# A nanobody against a Clostridium endoflagellar protein

The target is an endoflagellar protein from Clostridium, possibly a single domain of it: MIQLTGMNRESFTLNAEHIEKIEQVPESLITLVNGKKYIVIETPDEIIKRVKKYKSDIITLGIQGEFRK

The starting nanobody, with both chains numbered sequentially rather than by an antibody scheme: QVQLQESGGGLVQAGGSLRLSCAASGSTSNVAVYGWYRQAPGKEREFVAGISRRGRTNYADSVKGRFTISRDNDTVYLQMNSLKPEDTAVYYCAALVYDPGEPGGVYEYWGQGTQVTVSS

The predicted pose of the binder on its target:
């Protein structure tokens, strides 16, 4: 899950695994695999960085869990 | 809730100009973005230009410097200069409208399209 911001500064979370494409039109437009569309204030580069951070955090938690065993 | 009607398409020689118009009607107060897309035969629909309610714009690289998007209230224009045969397509007006029931969510509305044909 990544946190994003709507144009009215409303925060919401989105499943990063469901993102099909990100466009700039000029606003950032996210299309999910189910066809739903979202406009956010974050740039495409910012969205990509949050997706990378999310995936990195999942990997880190998995590694930490193995060390504690 | 938003209806879009394109006009201004036609046949033009390479190097010529056309101006497309898109009249929006209905519940237009919540339109976040108006845009132009195009679809050539056998190709996927592609983004051409977009304009936000505050007037920010973006263009596909293939049209930068030749096309200009603008708006006057709920009428959106696409000025197309220095037209090339590869600009031949059906041009669609689109509107992205905020969904009041979902943060960040939008609905997408489309016009029926207008044909632009650029002869060599």
């Amino acid at each position: 899950m990544i946190q994003l911001t709507g144009m009215n500064r409303e925060s919401f979370t989105l499943n990063a695994e469901h993102i099909e494409k990100i466009e700039q039109v000029p606003e950032s437009l996210i299309t999910l695999v189910n066809g739903k569309k979202y406009i956010v204030i974050e740039t495409p580069d910012e969205i990509i960085k949050r997706v990378k951070k999310y995936k990195s955090d999942i990997i880190t938690l998995g590694i930490q869990g193995e060390f504690r065993k | 809730q938003v209806q879009l009607q394109e006009s201004g398409g036609g046949l033009v020689q390479a190097g010529g100009s056309l101006r497309l118009s898109c009249a929006a009607s209905g519940s237009t107060s919540n339109v976040a973005v108006y845009g132009w897309y195009r679809q050539a035969p056998g190709k996927e629909r592609e983004f051409v230009a977009g304009i936000s309610r505050r007037g920010r714009t973006n263009y596909a690289d293939s049209v930068k410097g030749r096309f200009t998007i603008s708006r006057d209230n709920d009428t959106v224009y696409l000025q197309m200069n220095s037209l090339k045969p590869e600009d031949t397509a059906v041009y669609y007006c689109a509107a992205l409208v905020y969904d009041p029931g979902e943060p960040g969510g939008v609905y997408e509305y489309w016009g029926q399209g207008t044909q632009v044909t650029v002869s060599s």

All structures and binding effects described here are computed predictions, and none has been measured.

## CDR2 and CDR3 contacts

The first candidate carries S52L in CDR2 and is predicted to bind more weakly than the starting design, our initial reference. The binder's S52 rests against the target's E27. Leucine also reaches the target's M7 and P26, but V33 in CDR1 loses its hold on target V25 and E27. The larger side chain may displace its neighbor while offering no polar partner to the glutamate.

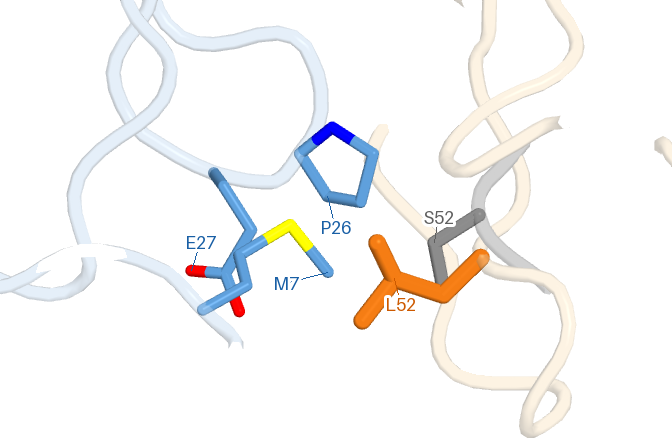
S52L beside the target's M7, P26 and E27, with the old side chain in gray, the new one in orange and target residues in blue. The close-ups each come from a single predicted structure, whose polar contacts are dashed; the description keeps to bonds found in a majority of the models.

With L96M+G104I in CDR3, predicted binding is much weaker, and no reliable complex emerges. In the reference, L96 lies against the target's L29 and I39, while G104 forms a backbone hydrogen bond with target I39. A β-branched isoleucine could strain that backbone pairing, but methionine's different shape might also be responsible.

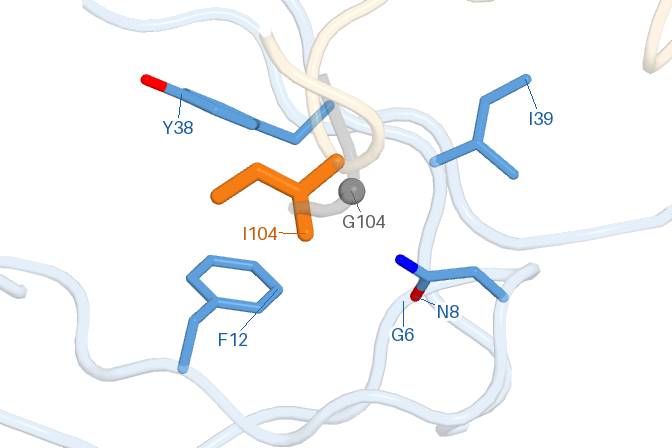
G104I near the target's F12, Y38 and I39.

E102D+V106S, also in CDR3, is predicted to bind more weakly. E102 lies against the target's Y38 and hydrogen-bonds to it, whereas the shorter aspartate hardly reaches it. Serine at 106 keeps the backbone bond to target K37 and the contact with I39, but trades valine's packing on K37 for another hydrogen bond to that residue's backbone. Either lost reach or lost nonpolar surface could explain the result.

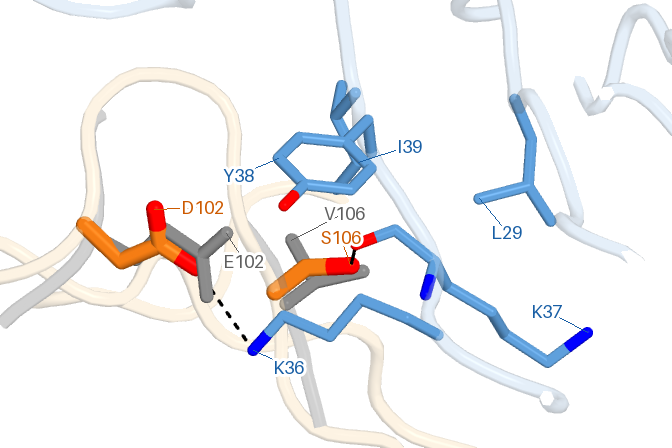
E102D+V106S with the target's K37, Y38 and I39.

## CDR2 and the target's V25–E27 loop

The candidate G50L+S52D+T57P+L96V is predicted to bind far more weakly. Its placement is too uncertain to read contacts from. In the reference, G50 and T57 only graze the target loop around P26. Leucine adds bulk there, proline constrains the backbone, and aspartate brings negative charge toward target E27. Valine at 96 also shortens the reach toward target L29 and I39, so there are several possible causes.

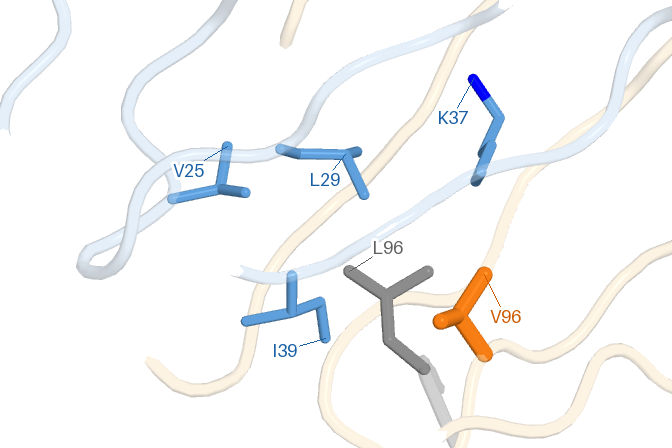
L96V among the target's V25, L29 and I39.

G50F+S52F gives much weaker predicted binding, without a dependable binding mode. Two aromatic rings replace small residues facing the target's V25, P26 and E27. Crowding is a reasonable inference, since a glycine that makes little contact does not necessarily border empty space.

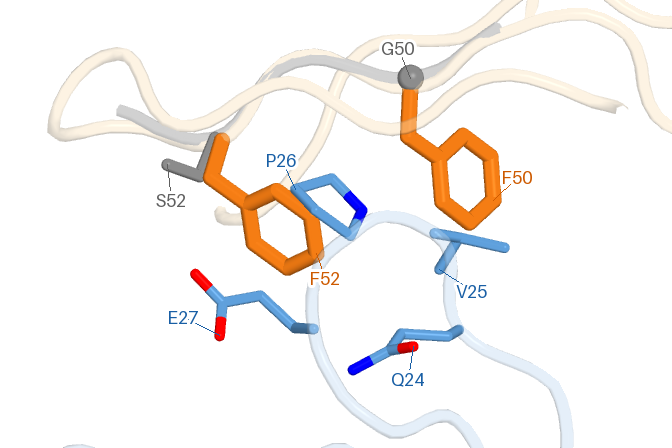
G50F+S52F laid onto the reference's pose, beside the target's V25, P26 and E27.

For S52P+T57P, the prediction is much weaker binding. No convincing complex forms to compare with the reference, where S52 meets target E27 and T57 brushes target P26. Proline removes a backbone hydrogen-bond donor and restricts rotation, so either mutation could distort CDR2.

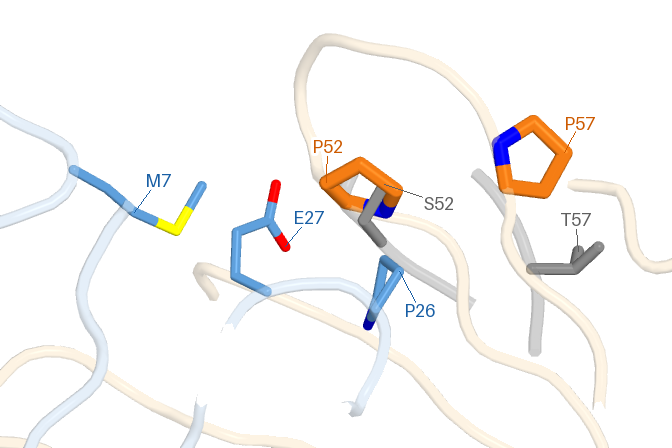
S52P+T57P near the target's M7, P26 and E27.

## CDR3 at the target's F12 and K37

P103G is predicted to bind more weakly. The binder's proline sits against the aromatic ring of target F12, while glycine makes only glancing contact with target N8, F12 and Y38. This single mutation suggests that proline contributes nonpolar surface, loop stiffness or both.

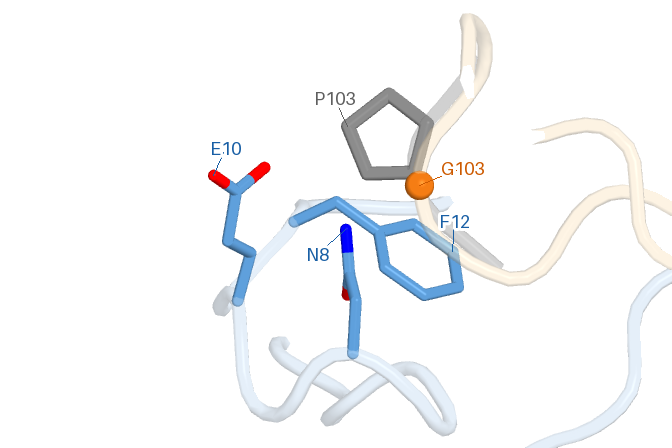
P103G with the target's N8, E10 and F12.

E108Q is predicted to bind more tightly and becomes the reference. The CDR3 glutamate lies along the target's K37 and forms a salt bridge with it. Glutamine keeps the packing and makes a hydrogen bond instead. The contacts alone do not explain the gain, though a neutral amide may cost less to strip of water than a carboxylate.

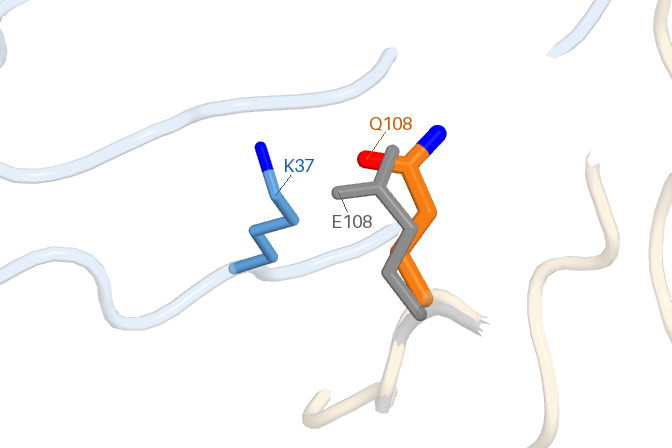
E108Q beside the target's K37.

## The surroundings of the target's E27

Built on this reference, G50D+S52E+N58D+G104E is predicted to bind far more weakly. The model cannot settle on a complex. Three new carboxylates in CDR2 would approach the loop bearing target E27, making repulsion plausible. The candidate also replaces N58, whose amide hydrogen-bonds to the backbone of target Q24, and adds charge where G104 pairs with target I39.

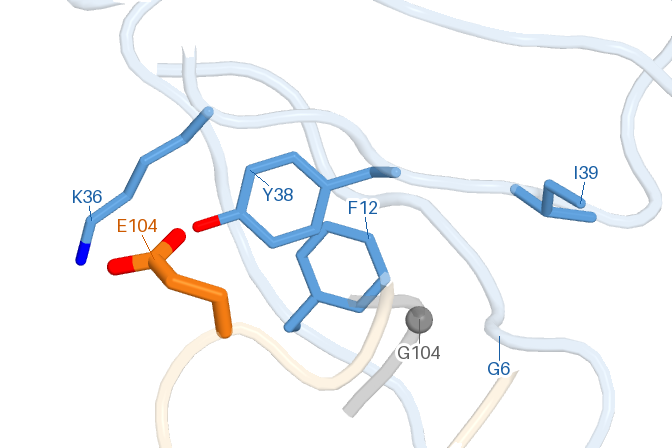
G104E laid onto the reference's pose, near the target's F12, Y38 and I39.

S52N+Y98L yields tighter predicted binding, and both mutations join E108Q in the reference. Asparagine retains serine's contacts with target P26 and E27 and adds a hydrogen bond to E27, a natural pairing of amide donor and carboxylate acceptor. In CDR3, Y98 rests on target M7, whereas leucine only skims M7 and I39. The binder's V33 also loses contact with target E27, and L96 with target I39. The new hydrogen bond is an appealing explanation, but neither mutation is tested alone.

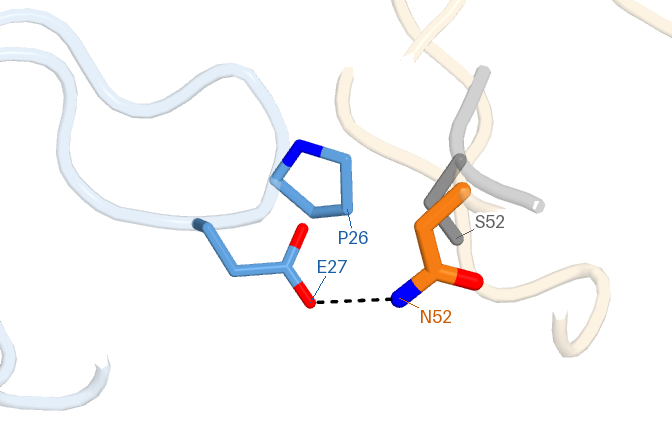
S52N with the target's P26 and E27.

## CDR3 and CDR1 along the target's strands

Predicted binding is much weaker for N52I+G105M+V106Y+Q108D. No trustworthy structure of the complex results. Isoleucine cannot make the side-chain hydrogen bond to target E27. In CDR3, methionine fills out a position that scarcely meets the target, tyrosine enlarges one already fitted against target K37, Y38 and I39, and aspartate shortens the side chain lying on K37. Their effects cannot be separated.

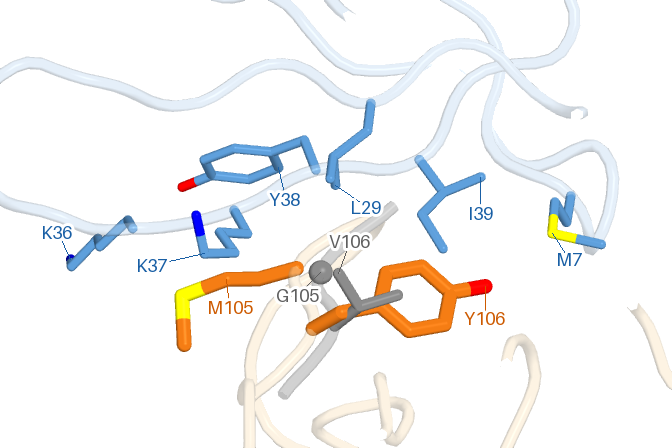
G105M+V106Y near the target's K36, K37, Y38 and I39.

V33M+P103V is predicted to bind more weakly. Methionine in CDR1 still touches target V25, and valine in CDR3 still meets target E10 and F12, so the contacts leave the decline unexplained. Losing proline's rigidity would fit the P103G result, although a more flexible side chain at 33 could also carry a cost.

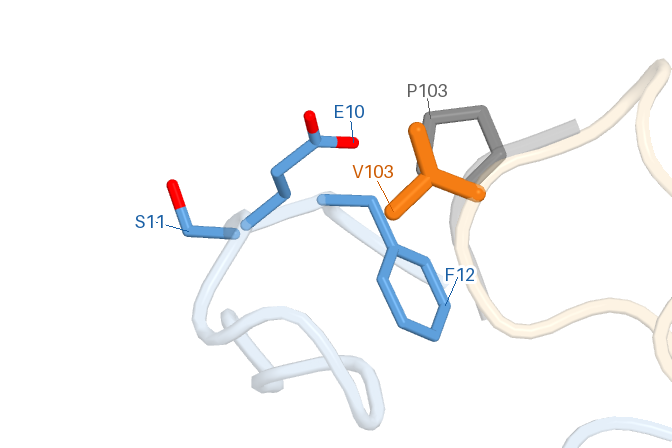
P103V against the target's E10, S11 and F12.

The combination V33K+L96R+P103I+G105L is predicted to bind much more weakly, with no credible docking arrangement. V33 and L96 sit on the target's V25 and L29, respectively, and charged replacements would be poorly matched to those nonpolar partners. The candidate also removes the proline facing target F12 and adds bulk near target K37 and Y38, so charge is only one suspect.

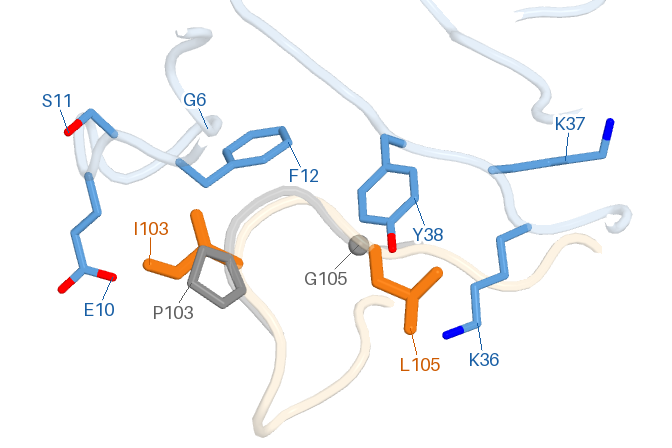
P103I+G105L near the target's E10, F12, K37 and Y38.

Weaker binding is predicted for A32P+N58V+G104W+Y107W. Proline at 32 loosens alanine's contact with target M7. Valine at 58 touches target V25 and P26 but gives up the hydrogen bond to target Q24, while position 107 makes no lasting contact before or after. Tryptophan at 104 keeps the backbone bond to target I39 and adds packing on target F12 and Y38, so bulk here can be accommodated. However, the binder's P103 loses F12 and its V106 loses Y38, suggesting that the ring takes over its neighbors' contacts.

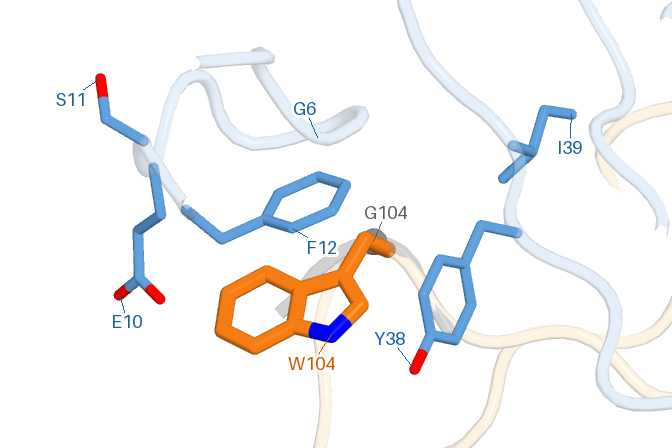
G104W beside the target's F12, Y38 and I39.

N30S+V31T+L96I+G105R is predicted to bind more tightly, and all four mutations are carried into the reference. The two CDR1 positions have no persistent target contact in either form. Isoleucine at 96 keeps leucine's contact with target L29 and adds target V25. Where G105 hardly meets the target, arginine lies against target K36 and Y38. Its long side chain may supply enough packing to offset the positive charge it brings close to K36, though no single mutation can be credited.

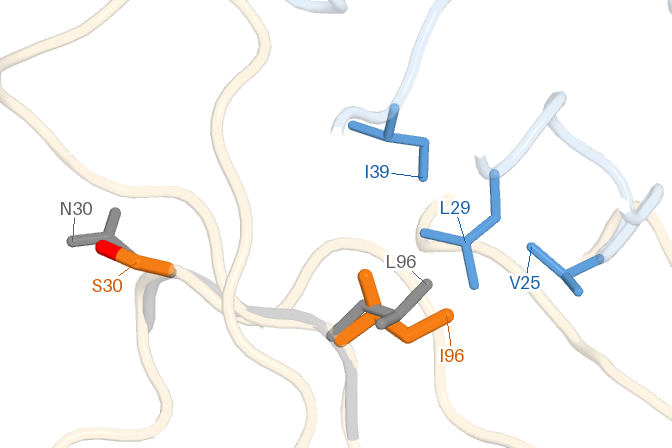
N30S+L96I, shown with the target's V25, L29 and I39.

## The base of CDR2

Against this reference, I51P is predicted to bind much more weakly. The binder's I51 only brushes target V25 and P26, and proline still brushes P26, but the surrounding contacts shift. N52 loses its packing on P26 and its hydrogen bond to target E27, and V33 leaves V25. New contacts from the binder's Y37, F47 and R53 to target V25, P26 and M7, respectively, apparently do not compensate. I51 probably matters by supporting the shape of CDR2.

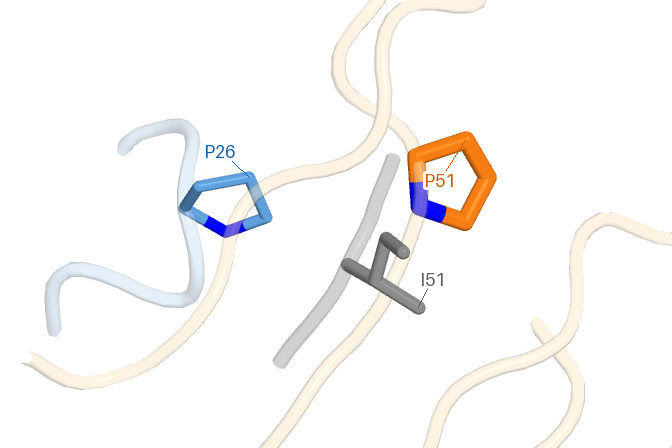
I51P beside the target's P26.

G50W also leads to far weaker predicted binding. Tryptophan presses on the target's V25, which glycine barely reaches, but the framework residue F47 loses V25 and N52 no longer packs on target P26 or E27. This isolated mutation supports the idea that a side chain at 50 crowds the interface, consistent with the earlier candidates carrying leucine, phenylalanine or aspartate there.

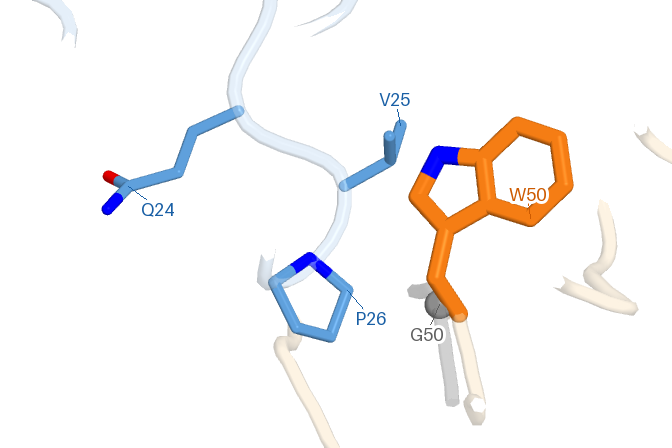
G50W with the target's Q24, V25 and P26.

The candidate G50L+I51L+N52H+P103K is predicted to bind much more weakly. Its position on the target remains unresolved. It adds bulk at 50, alters the supporting residue at 51, replaces the amide bonded to target E27, and removes the proline lying on target E10 and F12. Lysine might in principle pair with E10, but any such benefit is hidden in this combination.

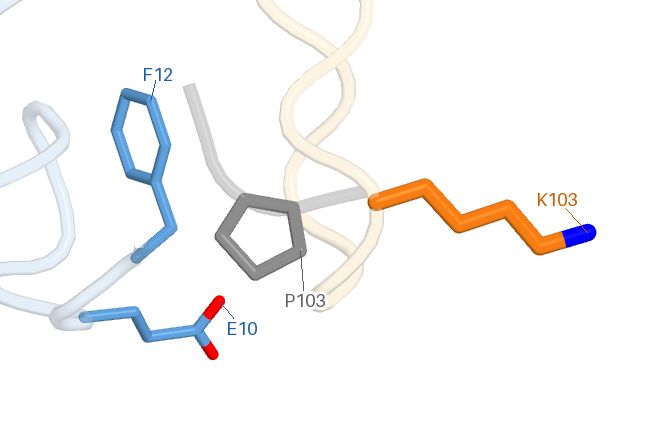
P103K laid onto the reference's pose, next to the target's E10 and F12.

## The whole interface

The best design carries N30S+V31T+S52N+L96I+Y98L+G105R+E108Q. It is predicted to bind much more tightly than the starting nanobody, and its interface is modelled with confidence.

Its sequence is: QVQLQESGGGLVQAGGSLRLSCAASGSTSSTAVYGWYRQAPGKEREFVAGINRRGRTNYADSVKGRFTISRDNDTVYLQMNSLKPEDTAVYYCAAIVLDPGEPGRVYQYWGQGTQVTVSS

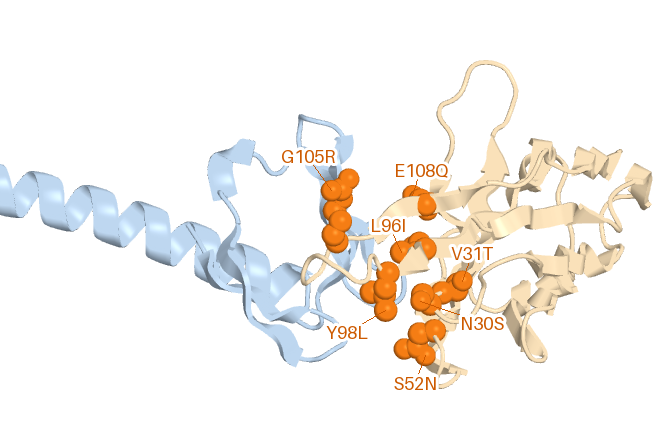
The final complex, with the target in pale blue, the binder in pale orange and side chains that differ from the start as orange spheres.

Along the target's K37–I39 strand, the predictions favor a CDR3 that pairs backbone to backbone through G104 and V106. Around that pairing, they favor a rigid proline at 103 against target E10 and F12, and neutral glutamine over glutamate at 108 beside target K37. With less certainty, because these positions change only in combinations, they favor a glutamate at 102 long enough to reach target Y38, a compact nonpolar valine at 106, and arginine at 105 across target K36 and Y38.

At the target's V25–E27 loop, the predictions favor a close fit with modest side chains. The binder's V33, F47 and I96 provide nonpolar cover for target V25, with I96 also reaching L29 and A32 resting on target M7. Target P26 is met by the binder's N52, R56 and N58, and the two asparagines donate hydrogen bonds to target E27 and the Q24 backbone.

The predictions argue most directly against bulk at binder position 50, proline at 51, leucine at 52 and glycine at 103. The combined mutations also caution against acidic groups near target E27, charges against target V25 and L29, and large side chains that gain contacts at their neighbors' expense.